# Fitting an antibody Fv to a polymer-forming cytoskeletal protein

Target, a polymer-forming cytoskeletal protein from Paenibacillaceae: MNTIIINGQRITVSGNNVSIVGNCVMVDGQTVTSGLSGTVHVQFEGDLSSLRTDGNVTVHGNVHGNVDAGGSVTCEQVGQNVDAGGSVACNDVQGNVDAGGSVRCGNIQGNIDAGGSIRHQ

Starting Fv: VH: QVQLQQSGAELARPGASVKLSCKATGYTYTYYLIQWVKQRPGQGMEWIGAIDMEEGGTRYTQKFKGKATLTADKSSSTAFMQLRSLASEDSAVYYCARLLVRGREWVIDYWGQGTTLTVSS VL: QAVVTQESALTTSPGETVTLTCRSSTGAITKDNKLNWVQEKPDHLFTGLIGGTNKRIPGVPARFSGSLIGDKAALTITGAQTEDEAIYFCALRYDGNWVFGGGTKLTVL

Predicted structure:
Amino acid sequence: MNTIIINGQRITVSGNNVSIVGNCVMVDGQTVTSGLSGTVHVQFEGDLSSLRTDGNVTVHGNVHGNVDAGGSVTCEQVGQNVDAGGSVACNDVQGNVDAGGSVRCGNIQGNIDAGGSIRHQ
Amino acid sequence: QVQLQQSGAELARPGASVKLSCKATGYTYTYYLIQWVKQRPGQGMEWIGAIDMEEGGTRYTQKFKGKATLTADKSSSTAFMQLRSLASEDSAVYYCARLLVRGREWVIDYWGQGTTLTVSS
Amino acid sequence: QAVVTQESALTTSPGETVTLTCRSSTGAITKDNKLNWVQEKPDHLFTGLIGGTNKRIPGVPARFSGSLIGDKAALTITGAQTEDEAIYFCALRYDGNWVFGGGTKLTVL
């Protein structure tokens, strides 16, 4: 059992793969909260294994695997790929970044394709 | 129900500048880019560049750097393209088109009606 | 610089199946090239048909399909209709830019 914080709400969960569909958040296929709107803020006790959303997300932490968003993504470290319909703002990404909008990241080990601007620091 | 409405035809003298507009109507909030394309008889279609409607980041084909300047007004959902130092080769029909990105699916779906620019002395 | 090549013209008849092709000078077309197909009708009427290689844009008739065949991209019209007479462009993404093919004029007799 682990603790996840979703928009400030503390929830006990038994997994680490987050999926956000419409206004609902699921962890390992189980709905843990609903009624959310706008950008969803996620903080997990450890690293997430994956994150998938049809909207915008801010992760206050790392994702060991992939991040797949219909909107924009803000995250710290990503261990695999980032796919976003909007912009991407992350620290380091070990895989590829594919963004419809702009990319602002630290080190990206893979390939970058952005519809907008690309910025590194 | 999304429509891209472009500004009306332009007549200009060599050396002048013109500012074309592309207004998106009939949609709710969605992350997207506006692409700009030039079409001349016998020259096919040339991609000029794109603007990220959320953050204002731009990309240009090398040929159009210094010729075209893309801007956006997010509050009115309007993209603009300024063409400077007009010459006869700038006479063309200019289109805007919407780019949506979901994951690896990059879709150019809606097109404006085009703006005809005629440059003559 | 990538050069994207299409047939300049094709002729078909109502009810027939026709395939338009799109070829890249850089090699085989893949999903990373973000293939799109666009239709131009008279008076500069542009309509997106296919995005994401093979995804029909909402409102596009089911007779239109996109695919990758060998090294090329293809637009197939199954059961062509007289209103399908138009110019068809493919668009591919290279190095953060879009490159359009020269367009194929489809005549339906």
């Amino acid at each position: 059992m682990n603790t996840i914080i979703i928009n400030g709400q503390r929830i006990t969960v038994s997994g680490n793969n987050v999926s956000i569909v419409g206004n609902c958040v699921m962890v390992d296929g189980q709905t843990v909260t609903s009624g959310l709107s706008g950008t969803v803020h996620v903080q997990f006790e450890g690293d997430l294994s994956s994150l998938r959303t049809d909207g915008n997300v801010t992760v206050h932490g790392n994702v060991h695997g992939n991040v797949d968003a219909g909107g924009s993504v803000t995250c710290e470290q990503v261990g695999q790929n980032v796919d976003a319909g909007g912009s991407v703002a992350c620290n380091d990404v070990q895989g590829n970044v594919d963004a419809g909008g702009s990319v602002r990241c630290g080190n990206i080990q893979g390939n970058i394709d952005a519809g907008g601007s690309i910025r590194h620091q | 129900q999304v429509q891209l409405q472009q500004s009306g035809a332009e007549l200009a003298r060599p050396g002048a500048s013109v500012k074309l507009s592309c207004k998106a109507t009939g949609y709710t909030y969605t992350y997207y880019l506006i692409q700009w394309v030039k079409q001349r008889p016998g020259q096919g279609m040339e991609w000029i560049g794109a603007i990220d409607m959320e953050e204002g980041g731009t990309r240009y084909t090398q040929k159009f750097k210094g010729k075209a300047t893309l801007t956006a007004d997010k509050s009115s959902s309007t993209a603009f393209m300024q063409l400077r130092s007009l010459a006869s080769e700038d006479s063309a029909v200019y289109y805007c088109a919407r780019l949506l990105v979901r994951g690896r699916e990059w879709v150019i779906d809606y097109w404006g009606q085009g703006t005809t620019l005629t440059v003559s002395s | 610089q990538a050069v994207v090549t299409q047939e300049s013209a094709l002729t078909t008849s109502p009810g027939e199946t026709v395939t338009l092709t799109c070829r890249s000078s850089t090699g085989a077309i893949t999903k990373d090239n973000k293939l799109n197909w666009v239709q131009e009708k008279p008076d500069h009427l542009f309509t997106g048909l296919i995005g994401g290689t093979n995804k029909r844009i909402p409102g596009v008739p089911a007779r239109f399909s996109g695919s990758l065949i060998g090294d090329k991209a293809a637009l197939t019209i199954t059961g062509a209709q007289t209103e399908d007479e138009a110019i068809y462009f493919c668009a591919l993404r290279y190095d953060g830019n879009w490159v359009f093919g020269g367009g194929t004029k489809l005549t339906v007799l």

The site combines strands bearing aspartates, including D68, D83, D98 and D113, with glycine-rich loops. Residues marked HC (heavy chain) or LC (light chain) are the binder's, and unmarked residues are the target's. Numbering is sequential along each chain, without an antibody numbering scheme.

All structures and outcomes here are computed predictions, and none has been confirmed by experiment. Each candidate is built from, and compared with, the best design so far.

## CDR-L3 and CDR-H2

Problem: The starting design has no reliable pose, so LC G96 in CDR-L3 has no assignable contacts. What does LC G96D do?

Solution: Predicted binding is reduced. The pose stays uncertain, so no contacts explain the result, though added negative charge may suit this acidic site poorly.

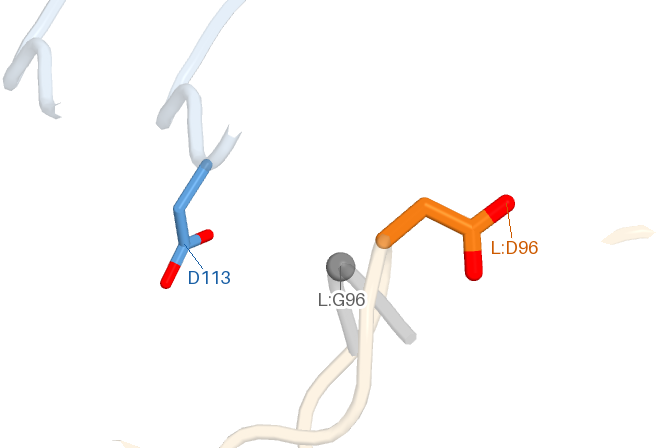
LC G96D near target D113, with the old side chain in gray, the new one in orange and target residues in blue. Each close-up shows one of several predicted models, with close polar atoms joined by dashes; only those that persist from model to model count as bonds in the text.

Problem: The partners of HC E55 in CDR-H2 are likewise unknown. How does reversing its charge with HC E55K fare?

Solution: This candidate is expected to be a weaker binder. Its placement is also unresolved, leaving the cause unclear.

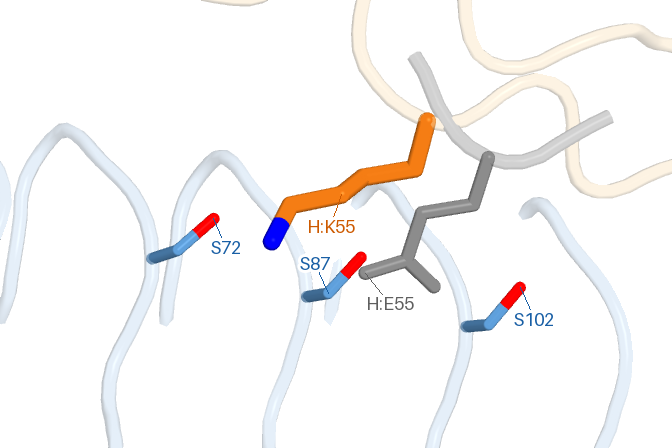
HC E55K with target S72, S87 and S102.

## CDR-H3

Problem: HC G103 has no side chain and no established contacts. What follows from HC G103R?

Solution: Predicted binding is improved, and the replacement is kept. A credible pose emerges, with the arginine lying against D68 and forming salt bridges to D54 and D68. A long cationic side chain probably anchors the loop on this acidic patch.

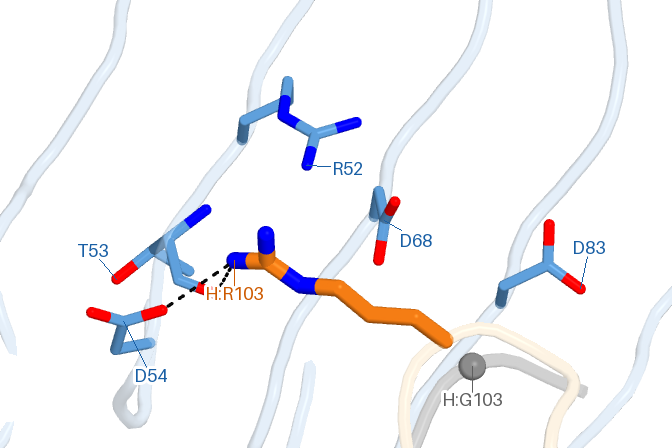
HC G103R with target R52, T53, D54, D68 and D83.

Problem: HC R103 now pairs with D54 and D68. What is the effect of HC R103E?

Solution: Predicted binding is reduced. The glutamate makes no lasting contact, presumably because the aspartates that attract arginine repel it.

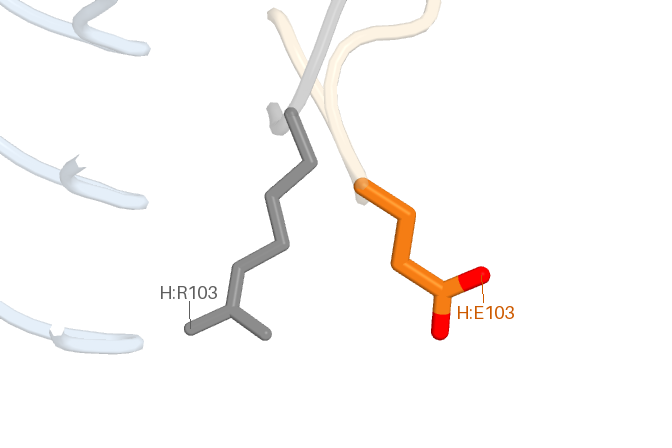
HC R103E, with the previous binder superimposed on the new pose and no target residue near enough to draw.

## Around the light-chain loops

Problem: LC K34 in CDR-L1 forms a salt bridge with D98. Does LC K34R make a difference?

Solution: The candidate is expected to be a stronger binder and becomes the best design so far. Arginine pairs with both D98 and D113, likely because its broad guanidinium group can span neighboring carboxylates. Elsewhere, HC R102 settles against G70 and HC V101 leaves G85.

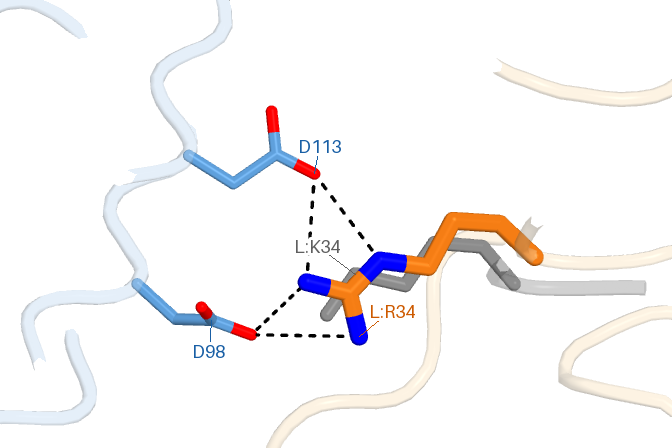
LC K34R with target D98 and D113.

Problem: LC R93 in CDR-L3 rests against D113, forms a salt bridge with it and hydrogen-bonds to the A114 backbone. What happens with LC R93V?

Solution: Predicted binding is greatly reduced, and the pose becomes unreliable. Valine supplies neither charge nor side-chain hydrogen bonds, which suggests that these help position the Fv.

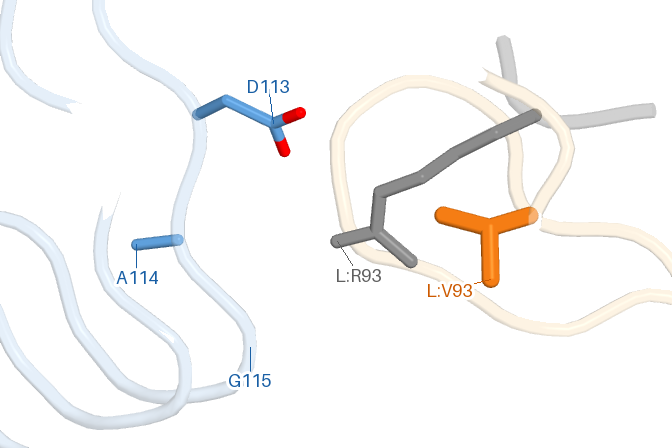
LC R93V with target D113, A114 and G115.

Problem: LC R34 bridges D98 and D113. How does LC R34L compare?

Solution: A weaker binder is expected. Leucine finds no stable partner, and the heavy-chain contacts shift. The missing charge is the likely cause, since lysine and arginine both engage D98.

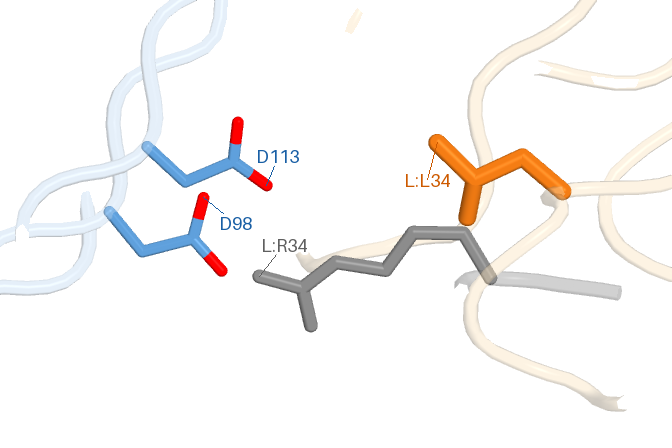
LC R34L with target D98 and D113.

Problem: HC E55 hydrogen-bonds to S87, while LC R93 holds D113 and the A114 backbone. What does HC E55G/LC R93K do?

Solution: Predicted binding is sharply reduced, with no dependable pose. Lysine keeps the charge but may miss arginine's bonding geometry, and glycine cannot make glutamate's side-chain bond. Their separate effects are unknown.

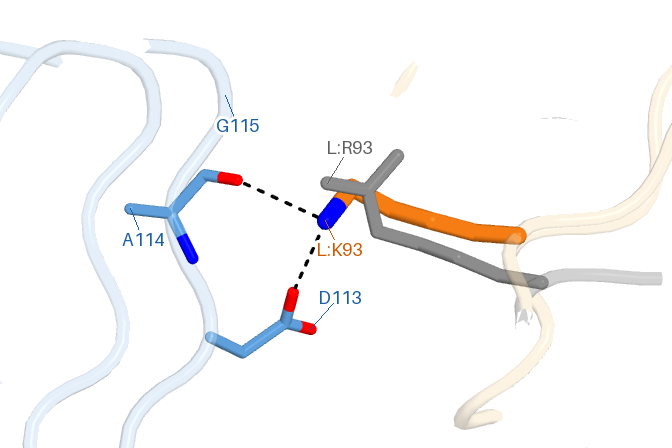
LC R93K, one replacement of the pair, with target D113, A114 and G115.

Problem: LC G96 only grazes D113. What comes of LC G96V?

Solution: Predicted binding is essentially unchanged, so glycine stays. Valine sits against D113 and HC R103 regains a salt bridge to D54, but HC R59 loses its bond to the G116 backbone. These shifts may cancel. The position apparently accepts a small nonpolar group, whereas the earlier aspartate may have been repelled by D113.

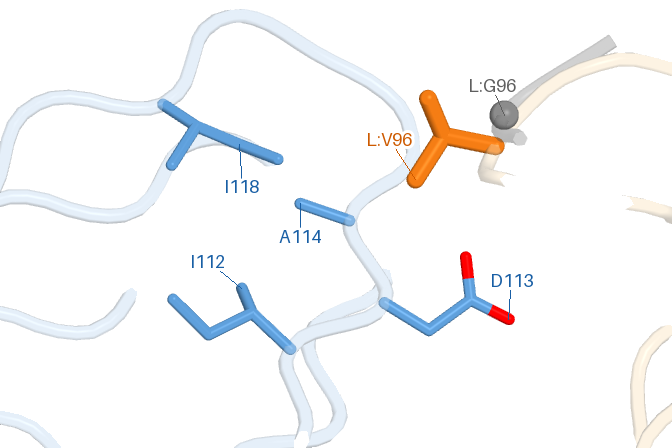
LC G96V with target I112, D113, A114 and I118.

## The heavy-chain loops

Problem: In CDR-H2, HC D52 brushes G101 and S102, and HC G57 brushes S102. How does HC D52N/G57S fare?

Solution: Predicted binding is improved, and both replacements carry forward. Asparagine hydrogen-bonds to the backbone of G85 and G100, while serine makes only light contact with G101, S102 and G116. HC E55 moves from S87 toward G101 and S102. A neutral residue may suit the exposed backbone better than aspartate does, but neither replacement can be credited alone.

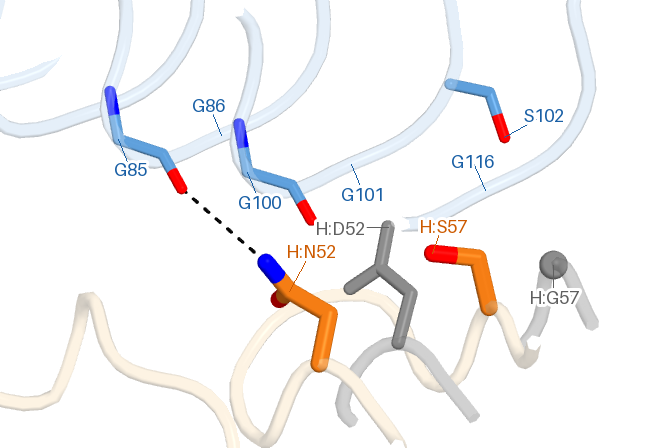
HC D52N/G57S with target G85, G86, G100, G101, S102 and G116.

Problem: HC V101 lies against G100. HC R103 pairs with D68 and also presses against the like-charged R52. What is the result of HC V101A/R103Q?

Solution: The candidate is expected to be a weaker binder. Alanine only skims D83, A84, G85 and G100. Glutamine hydrogen-bonds to D68, and its backbone to D83, but the salt bridge is gone. Lost charge, looser packing or both could be responsible.

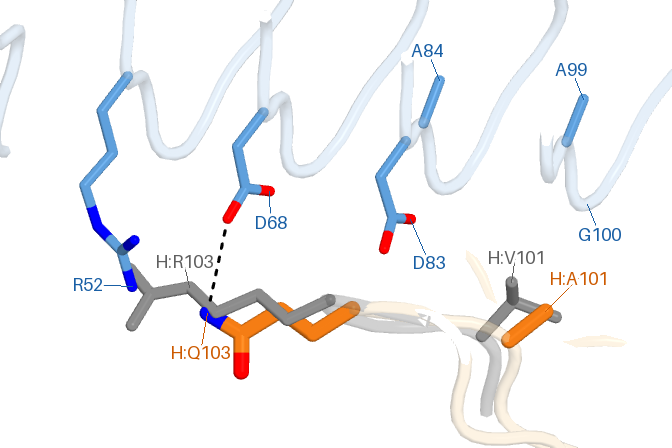
HC V101A/R103Q with target R52, D68, D83, A84, A99 and G100.

Problem: HC N52 hydrogen-bonds to the backbone of G85 and G100. What does HC N52L do?

Solution: Predicted binding is improved, making this the best design so far. Leucine nestles against G100, and HC E55 returns to S87, bonding to its side chain and backbone. Glycine leaves a flat surface exposed, and covering it with a well-fitting nonpolar group may be worth more than asparagine's bonds.

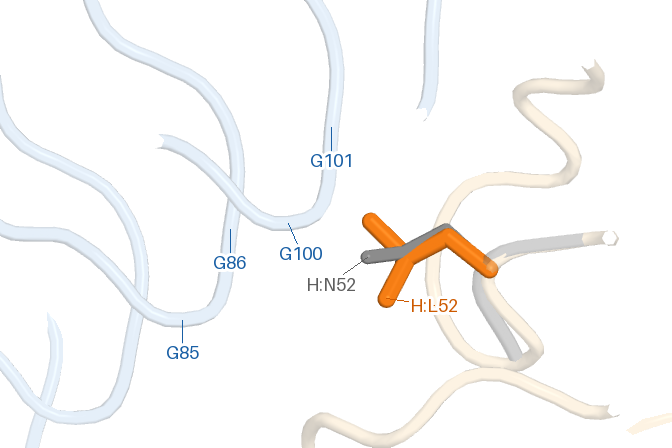
HC N52L with target G85, G86, G100 and G101.

Problem: HC L52 covers G100. How does its isomer perform in HC L52I?

Solution: A weaker binder is expected. Isoleucine meets G101 and G115 instead, HC E55 loses the S87 backbone, and LC D32 loses its bond to N111. Branching nearer the backbone probably alters the fit, so shape appears to matter alongside hydrophobicity.

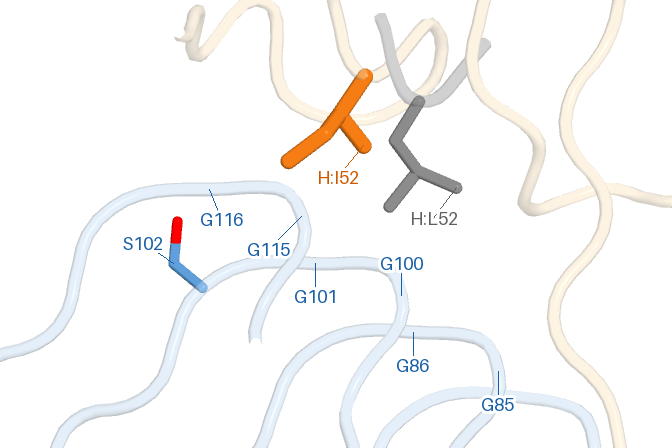
HC L52I with target G85, G86, G100, G101, S102, G115 and G116.

Problem: HC R59 in CDR-H2 hydrogen-bonds to the backbone of A114 and G116. What follows from HC R59Q?

Solution: Predicted binding is about the same, and arginine is retained. Glutamine lies against G115, perhaps making up for the lost bonds. This arginine has no salt bridge to lose, which may explain the tolerance.

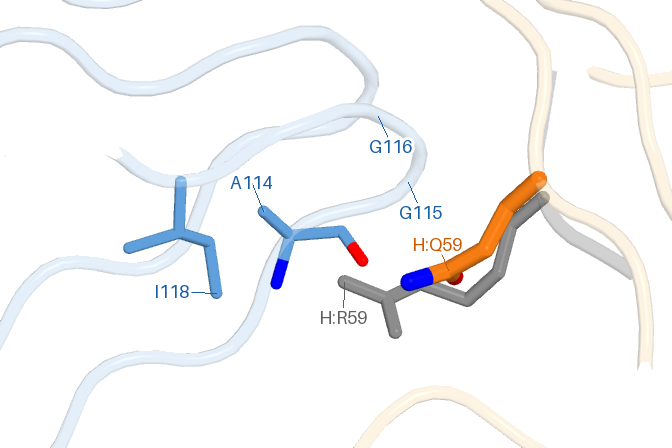
HC R59Q with target A114, G115, G116 and I118.

## Around target D113 and S87

Problem: LC R93 still engages D113 and the A114 backbone. What does an aromatic ring do there, in LC R93Y?

Solution: Predicted binding is greatly reduced. Tyrosine still rests on D113 but makes neither the salt bridge nor the backbone bond. The bonds from HC W106 to D98 and LC D32 to N111 also disappear. Bulk apparently cannot replace arginine's polar interactions.

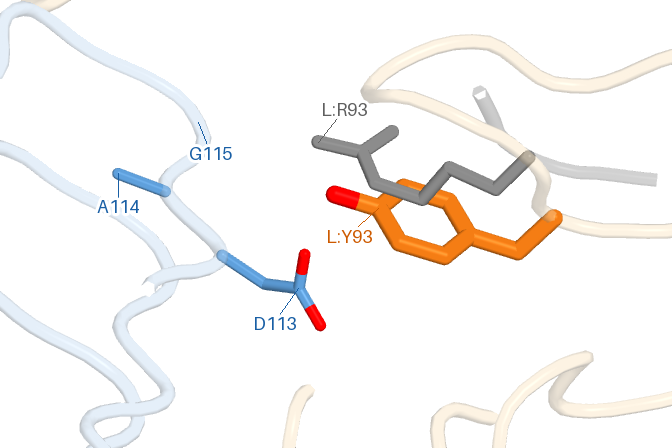
LC R93Y with target D113, A114 and G115.

Problem: HC W106 in CDR-H3 hydrogen-bonds to D98 and covers D98, A99, D113 and A114, sharing the last two with LC R93. How does HC W106Y/LC R93S fare?

Solution: A much weaker binder is expected, and no trustworthy pose remains. Losing LC R93 could be enough, given the valine and tyrosine results, so the effect of the smaller ring at HC 106 is unresolved.

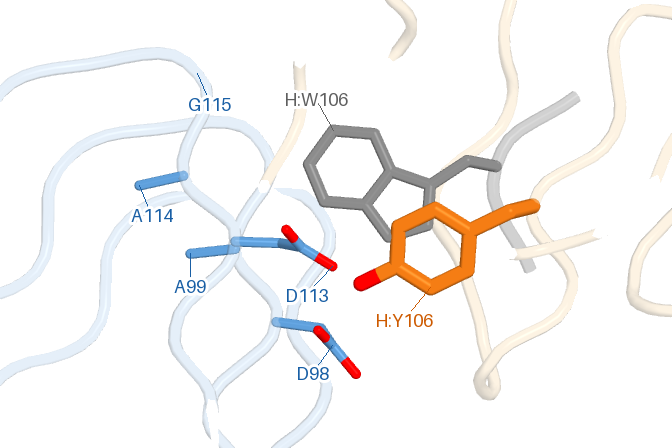
HC W106Y, one replacement of the pair, with target D98, A99, D113, A114 and G115.

Problem: HC L33 in CDR-H1 sits against G100, and HC E55 bonds to the side chain and backbone of S87. What happens with HC L33P/E55Y?

Solution: Predicted binding is steeply reduced. Proline still touches G100, while tyrosine lies against S72 and S87 without the hydrogen bonds. HC Y31 leaves G85 and G86, and HC L52 slides off G100. Proline may distort its loop, or tyrosine may displace its neighbors; this candidate cannot distinguish the two.

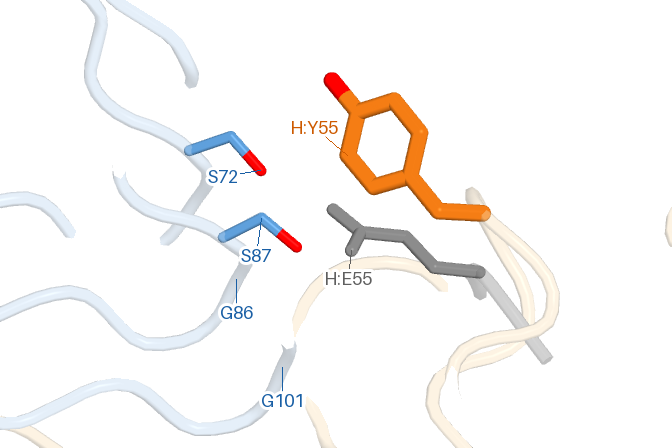
HC E55Y, one replacement of the pair, with target S72, G86, S87 and G101.

## What the target wants

The best design overall carries HC D52L/G57S/G103R and LC K34R. It has a confidently modelled interface and is expected to be a much stronger binder than the start.

Final Fv: VH: QVQLQQSGAELARPGASVKLSCKATGYTYTYYLIQWVKQRPGQGMEWIGAILMEEGSTRYTQKFKGKATLTADKSSSTAFMQLRSLASEDSAVYYCARLLVRRREWVIDYWGQGTTLTVSS VL: QAVVTQESALTTSPGETVTLTCRSSTGAITKDNRLNWVQEKPDHLFTGLIGGTNKRIPGVPARFSGSLIGDKAALTITGAQTEDEAIYFCALRYDGNWVFGGGTKLTVL

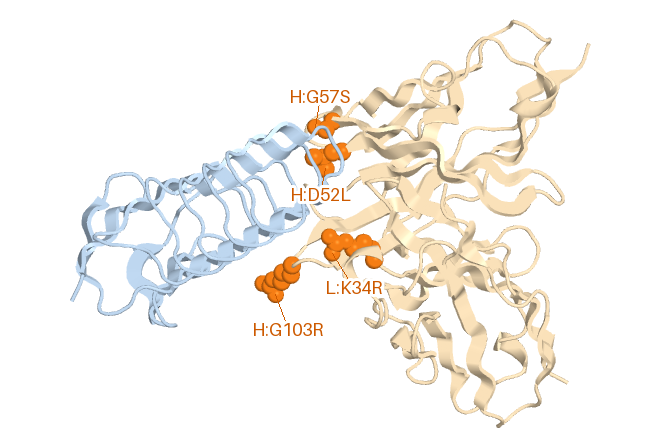
The final complex, with the target in pale blue, the binder in pale orange and side chains that differ from the start as orange spheres.

The predictions favor arginines facing the aspartates: LC R93 at D113 and the A114 backbone, LC R34 across D98 and D113, and HC R103 at D68. HC R102 also pairs with D54 and D68, and HC W106 covers the patch around D98 and D113, though neither is tested alone.

Over the glycine loops, they favor close nonpolar packing, particularly leucine at HC 52, which shares G100 with HC L33 and HC V101. HC Y31 covers G71, G85 and G86. Polar side chains complete the modelled interface, with HC E55 bonding to S87, HC S57 to S102 and LC D32 to N111. HC 59 tolerates glutamine, and LC 96 tolerates valine.

The predictions disfavor acidic residues at HC 103 and LC 96, leucine at LC 34, isoleucine at HC 52 and positive charge added indiscriminately, as with HC E55K. Above all, they favor keeping LC R93, since every candidate lacking it is expected to be a much weaker binder.